# Reading a minibinder interface, side chain by side chain

A tryptophan on a loop near the end of the chain marks this binding site on the maleylpyruvate isomerase N-terminal domain-containing protein from Streptomyces. The binder was a three-helix minibinder of 64 residues.

Target sequence: MDCGVPRELLDDLTAEFDSLRTLVPSGTNLRLPTPAVGWDVGAGVSHLIGCDLLAEEAVGAPGEFRRARPATDVGPAELLEGHITARKDLPMERLRQEWADAFAAMLRAFTSSRREQRVPWFGRR

Starting binder: MLTEKEKEFYEELVIQFPAEELKKDIEKIVKEVLKKYDDENLEAAILAKLAKKVFKNYIEKMKQ

In silico complex, binder last:
């Protein structure tokens, strides 16, 4: 096996994504507030899109991931807020498509990566 | 009690998902997932899974 992420974890991620998609079906009102102060459902989905894209970068482009984080001098929450802002006006169908695209991109990176090329998230330079 | 690694994930998730009343749920989710996965080189994948579980928990709470 060339993939660094174990198959069991990839399957767990997919199951979690599918389960969550069931709870946020296409008829969901994106403006419903969540327990996270200042976030509605749409913001939460956009945040998760950002999380998947950041994970893709950490694994698929680790040099770029390390350089980008020190250069911006911002924490992950601030980087992820940009994803919320960028997608705040998207209709549900577009948001759900971008969510699926981000998840697929992350899975491709996990599947294509080798274990020795991974960047520890908390063990930054 | 949280291990050092559990604490790192917990603190990251609390920053990402600020809901004071649900911090105990975040702690429980972190402990549950890290029982199964604790390899330092899998942190990005583990965090992606945790973020989805935390947000799912938030959605479930909204329906109560």
């Amino acid at each position: 096996m060339d993939c660094g992420v174990p198959r069991e974890l990839l399957d767990d991620l997919t199951a979690e994504f599918d389960s969550l998609r069931t709870l946020v079906p296409s008829g969901t009102n994106l403006r419903l507030p969540t327990p996270a102060v200042g976030w509605d459902v749409g913001a939460g989905v956009s945040h998760l899109i950002g999380c998947d894209l950041l994970a893709e970068e950490a694994v698929g482009a680790p040099g770029e991931f390390r350089r980008a984080r020190p250069a911006t001098d911002v924490g992950p929450a601030e980087l992820l807020e940009g994803h919320i802002t960028a997608r705040k006006d998207l209709p549900m169908e577009r948001l759900r498509q971008e969510w699926a695209d981000a998840f697929a991109a992350m899975l491709r990176a996990f599947t294509s990566s080798r274990r020795e090329q991974r960047v520890p998230w908390f063990g930054r330079r | 009690m949280l291990t050092e690694k559990e604490k790192e994930f917990y603190e990251e998730l609390v920053i990402q998902f600020p809901a004071e009343e649900l911090k105990k749920d975040i702690e429980k989710i972190v402990k549950e997932v890290l029982k199964k996965y604790d390899d330092e080189n899998l942190e990005a994948a583990i965090l992606a899974k945790l973020a989805k579980k935390v947000f799912k928990n938030y959605i479930e709470k909204m329906k109560q």

Every structure here was modelled, and every binding outcome is a prediction drawn from those models, not a measurement. Each candidate was built on, and compared with, the best design so far, called the reference.

## 1. Glu12→Leu and Ala45→Val

Binder Glu12, in helix 1, lay against target Pro76 and Phe122, while Ala45, in helix 3, met target Val5, Leu9 and Phe110. The predicted verdict on the pair was essentially unchanged binding, so neither was kept. Leucine added target Trp121 and valine retained alanine's partners, suggesting room for hydrophobic groups but little reward.

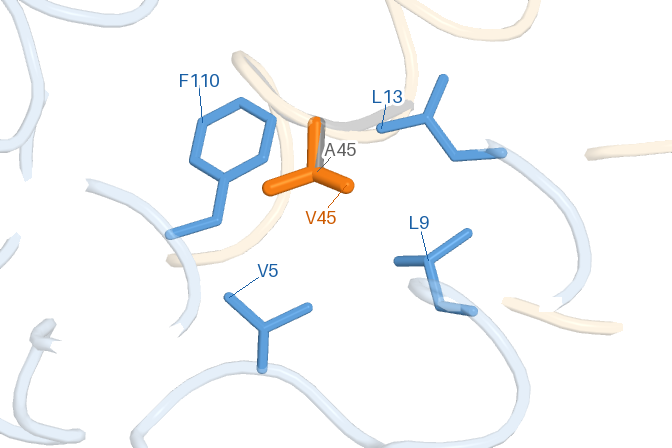
Ala45→Val beside target Val5, Leu9, Leu13 and Phe110, with the old side chain gray, the new one orange and target residues blue. Only one of the repeated predictions is pictured each time, with dashes for its possible hydrogen bonds; some don't hold up in repeat predictions, and the text doesn't count them.

## 2. Phe55→Gln

In helix 3, binder Phe55 rested on target Leu20, Gly44 and Leu48. Once glutamine was introduced, the modelled interaction weakened greatly, and the reference stood. The binder adopted a different pose, with Gln55 against target Phe17 and Leu20. A polar amide was probably a poor substitute for the ring on this hydrophobic patch.

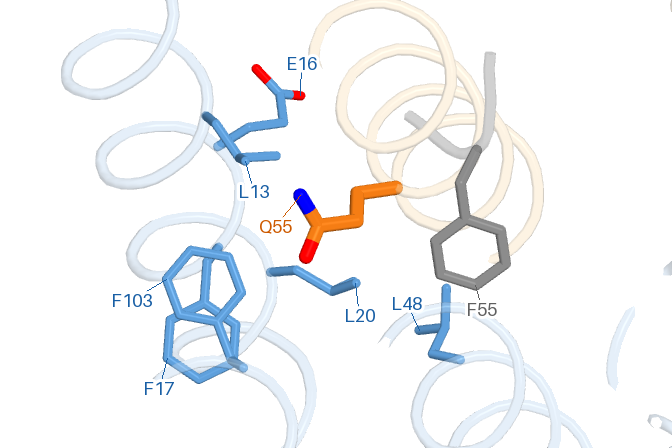
Phe55→Gln near target Phe17, Leu20 and Leu48, with the old binder laid onto the new pose.

## 3. Pro18→Leu

Binder Pro18, in the loop after helix 1, only grazed target Pro35, Ala36 and Val37. The leucine variant was predicted to engage the target far less strongly than the reference and was dropped. No reliable pose emerged, so contacts cannot explain the loss, though the loop may have lacked room for a larger side chain.

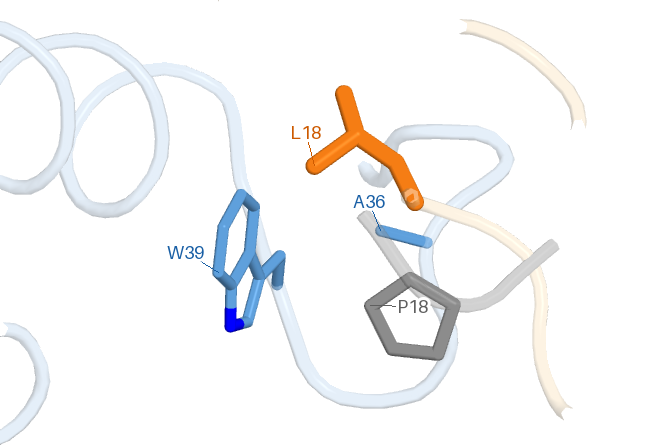
Pro18→Leu near target Ala36 and Trp39, with the variant laid onto the earlier pose.

## 4. Ala48→Ile and Met62→Asn

In helix 3, binder Ala48 touched target Met106, and Met62 spread across target Leu32 through Pro35 and Val41. The binder bearing both replacements engaged the target less tightly in the model and was set aside. Isoleucine added target Leu13, Cys51 and Ala55, while asparagine kept only Pro35 and a hydrogen bond to the Pro33 backbone. Crowding at position 48 or lost hydrophobic cover at 62 could have been responsible.

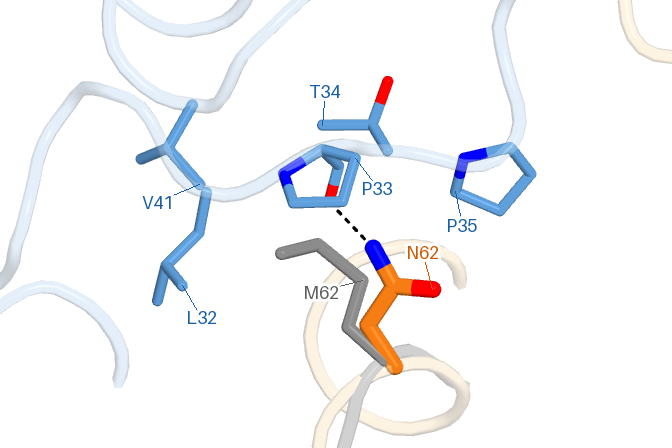
Met62→Asn beside target Leu32, Pro33, Thr34, Pro35 and Val41.

## 5. Tyr58→Val

Binder Tyr58, late in helix 3, leaned on target Pro35 and Ala36. Valine yielded a binder predicted to be roughly equivalent to the reference, which remained. It touched target Thr34 instead, so the aromatic ring appeared dispensable.

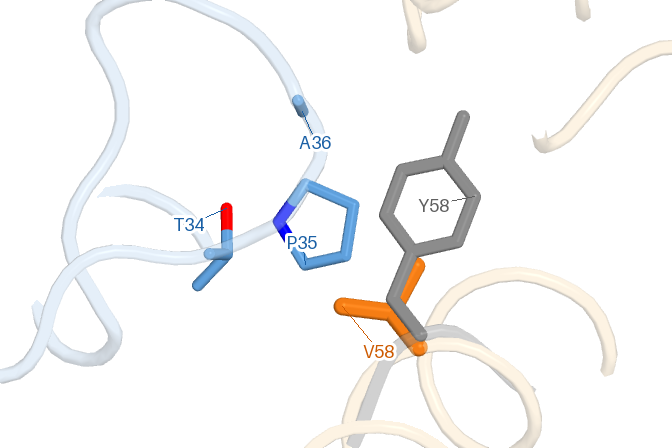
Tyr58→Val beside target Thr34, Pro35 and Ala36.

## 6. Glu12→Met

Binder Glu12, next to target Pro76 and Phe122, was now replaced alone. With methionine in place, predicted binding was maintained, and the reference stayed. Methionine met the same partners, suggesting that the negative charge contributed little.

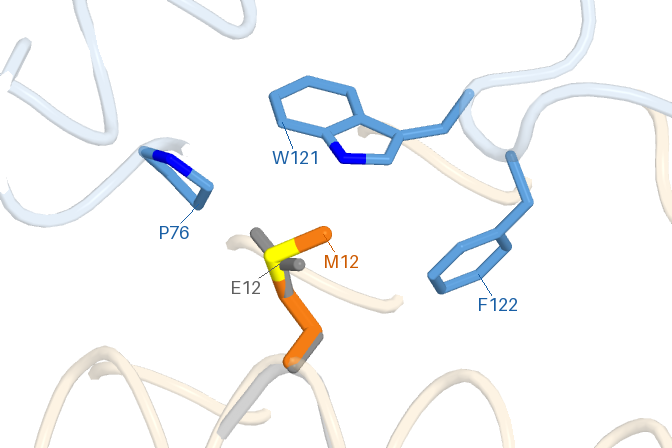
Glu12→Met near target Pro76, Trp121 and Phe122.

## 7. Glu8→Gly and Glu21→Ser

Binder Glu8, in helix 1, contacted target Phe122, and Glu21, in helix 2, brushed target Pro35. The computed verdict was much the same binding, and neither replacement advanced. Glycine scarcely reached Phe122 and serine had no stable partner, so both glutamates were probably peripheral.

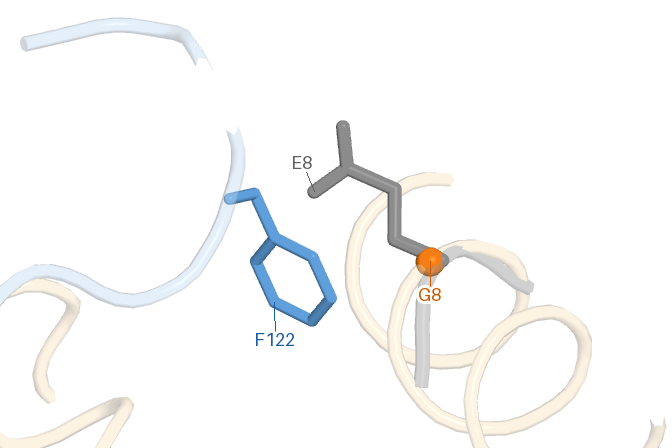
Glu8→Gly beside target Phe122.

## 8. Glu12→Ser

This replacement shortened binder Glu12 where it met target Pro76 and Phe122. The modelled interaction persisted almost unaltered, and glutamate stayed. Serine only skimmed Pro76, and binder Glu8 and Phe9 also lost Phe122, implying that this part of helix 1 carried little weight.

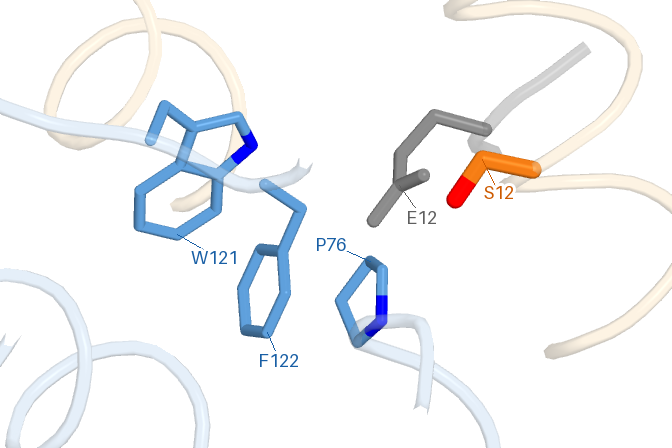
Glu12→Ser near target Pro76, Trp121 and Phe122.

## 9. Phe17→Asp

Binder Phe17, ending helix 1, sat against target Trp39 and His47. The aspartate variant was predicted to bind about as strongly as the reference and was not retained. Aspartate barely reached target Val37, but binder Ile15 picked up target Trp39, His47 and Ala77, perhaps compensating for the missing ring.

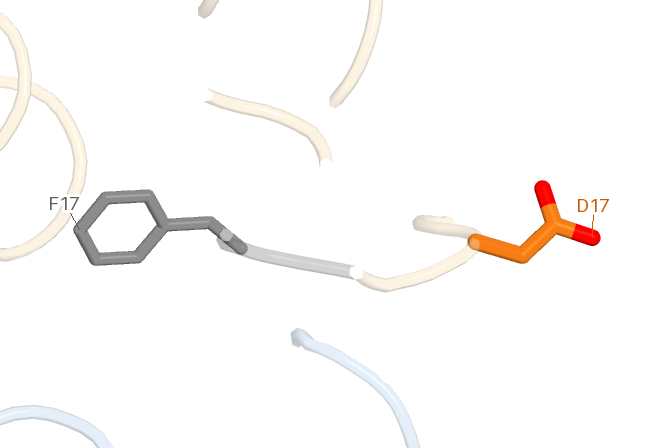
Phe17→Asp, with the old binder laid onto the new pose and no target residue close enough to draw.

## 10. Leu47→Phe

Binder Leu47, in helix 3, touched the target's loop tryptophan, Trp121. The binder bearing phenylalanine was predicted to engage the target more tightly and became the reference. The ring kept Trp121 and reached target Cys51 and Leu80, probably filling a hydrophobic space more completely. Elsewhere, binder Pro18 and Asn41 gained hydrogen bonds to the target backbone, while helix 1 lost contact with target Phe122.

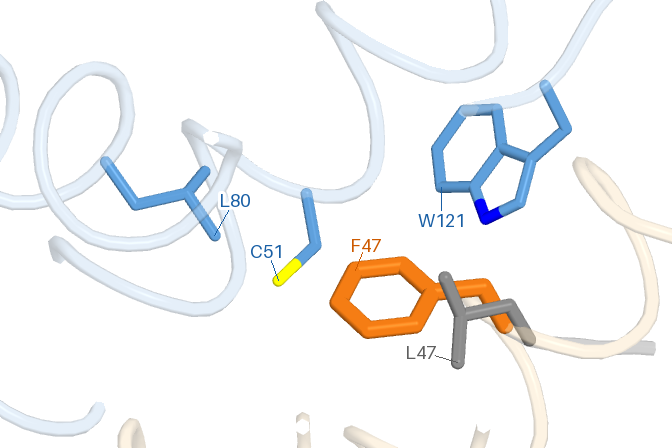
Leu47→Phe among target Cys51, Leu80 and Trp121.

## 11. Tyr37→Lys and Ala44→Met

Binder Tyr37, in a loop, hydrogen-bonded to target Asp12 and the backbone of target Glu8 and Leu9. Binder Ala44, in helix 3, met target Ala55 and Trp121. Together the replacements yielded a predicted near-equivalent of the reference and were not kept. Lysine found no lasting partner, whereas methionine added target Phe65, Phe110 and Phe122. A loss and a gain may have cancelled.

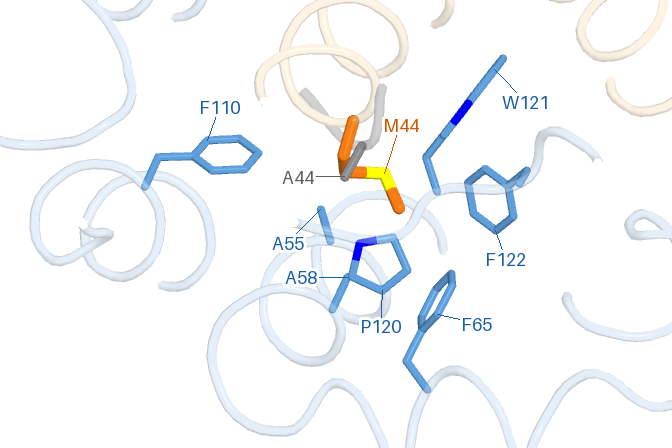
Ala44→Met among target Ala55, Phe65, Phe110, Trp121 and Phe122.

## 12. Lys49→Leu

In helix 3, binder Lys49 lay along target Asp12 and Leu13 and formed a salt bridge with Glu16. With leucine in place, predicted binding was enhanced, making this the new reference. Leucine contacted all of those residues plus target Leu9. Covering the target's leucines was probably worth more than the salt bridge, since charged groups pay a price for shedding water.

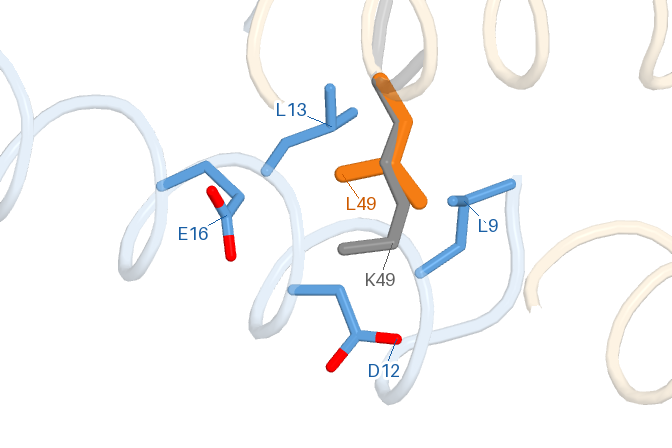
Lys49→Leu beside target Leu9, Asp12, Leu13 and Glu16.

## 13. Glu60→Lys

Binder Glu60, near the end of helix 3, made glancing contact with target Leu23. The verdict on this charge reversal was no real change in predicted binding, so glutamate remained. Lysine settled against Leu23, an uncharged partner unlikely to prefer either sign.

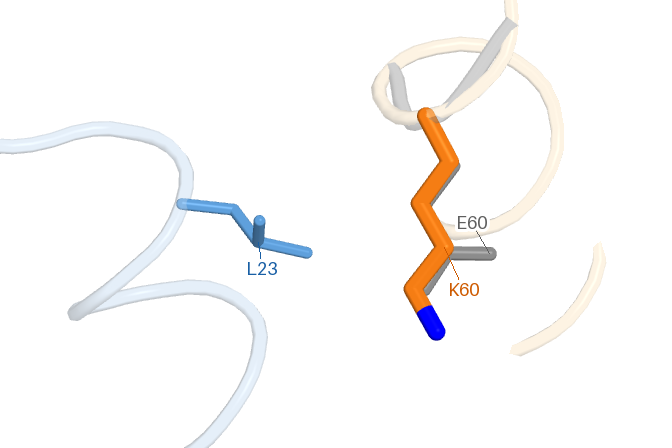
Glu60→Lys beside target Leu23.

## 14. Leu22→Trp

Binder Leu22, in helix 2, rested on target Pro35. Once tryptophan was introduced, the computed interaction held about steady, as did the reference. The larger side chain still met only Pro35, so its extra surface apparently went unused.

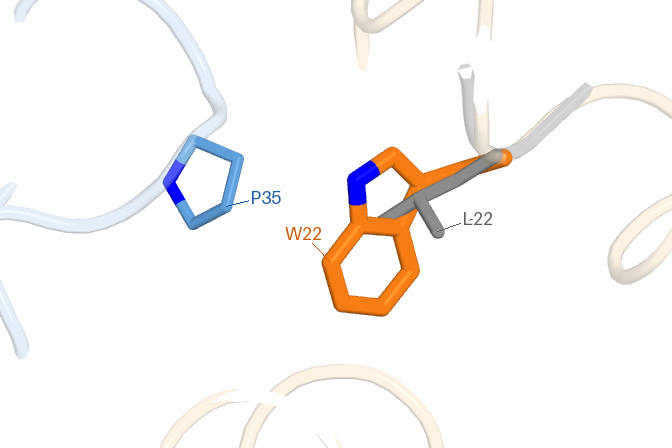
Leu22→Trp beside target Pro35.

## 15. Leu49→Phe

Binder Leu49 contacted target Leu9, Asp12, Leu13 and Glu16. The phenylalanine variant engaged the target about as strongly in the model, and leucine stayed. The partners were identical, suggesting that hydrophobic character mattered more here than size.

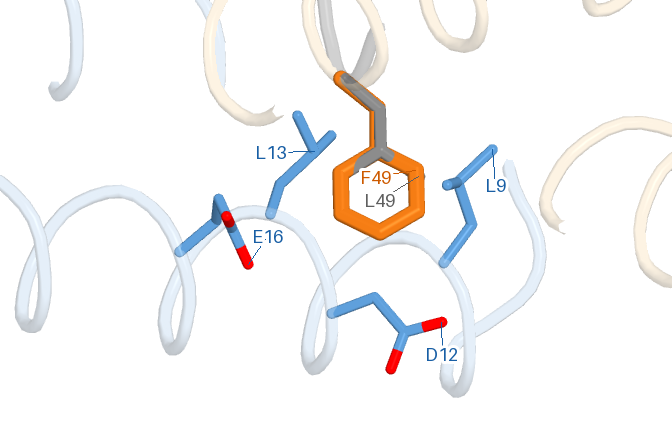
Leu49→Phe beside target Leu9, Asp12, Leu13 and Glu16.

## 16. Pro18→Gly and Tyr58→Ile

Binder Pro18 now touched target Ala36 and shared a backbone hydrogen bond with Val37, while binder Tyr58 lay on target Pro35 and Ala36. The binder bearing both replacements was predicted to bind more tightly and became the reference. Isoleucine met target Thr34 and Pro35. Glycine hardly touched Val37, but neighboring binder Phe17 took over the backbone bond and gained target Ala36. A small, flexible residue may have let the loop settle where leucine could not, although neither replacement was tested alone.

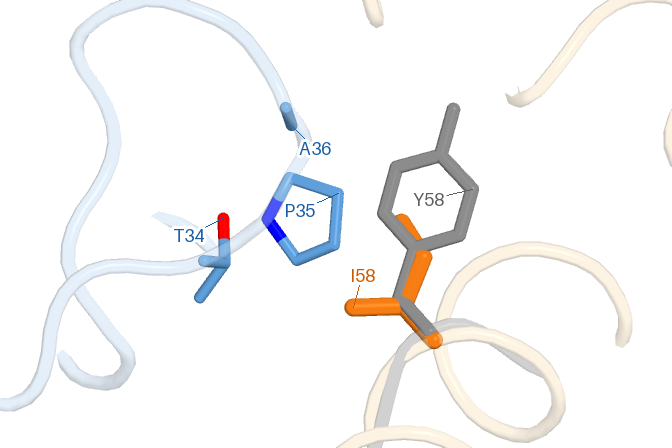
Tyr58→Ile beside target Thr34, Pro35 and Ala36.

## What this target wants

The best design was candidate 16, carrying Pro18→Gly, Leu47→Phe, Lys49→Leu and Tyr58→Ile. Its interface was confidently modelled, and its predicted binding was far better than that of the start.

Final binder: MLTEKEKEFYEELVIQFGAEELKKDIEKIVKEVLKKYDDENLEAAIFALLAKKVFKNIIEKMKQ

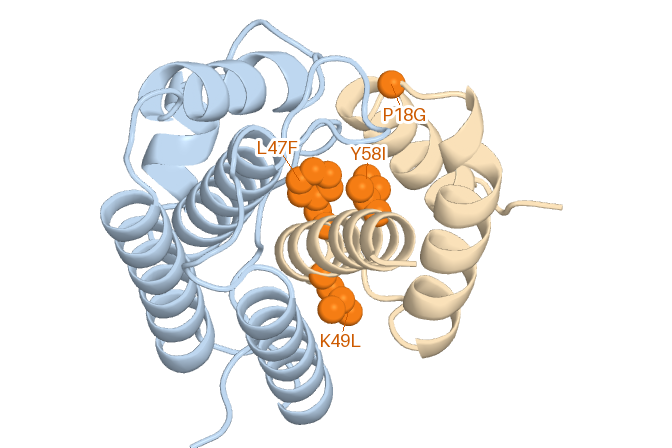
The final complex, with the target pale blue, the binder pale orange and side chains that differ from the start as orange spheres.

The predictions favor a hydrophobic face on binder helix 3: phenylalanine at 47 against target Cys51, Leu80 and Trp121, leucine or phenylalanine at 49 over target Leu13, and phenylalanine at 55 against target Gly44 and Leu48. Binder Lys52, Lys53 and Lys56 added salt bridges to target Asp52 or Glu16, though these lysines were never varied. Along the target loop from Thr34 to Val37, the models favor glycine at binder position 18 together with isoleucine at 58.

They disfavor glutamine at 55, leucine at 18, and the combination of isoleucine at 48 with asparagine at 62. The replacements tried at binder positions 8, 12, 17, 21, 22 and 60 left predicted binding about level, so added bulk or altered charge there appears to offer little.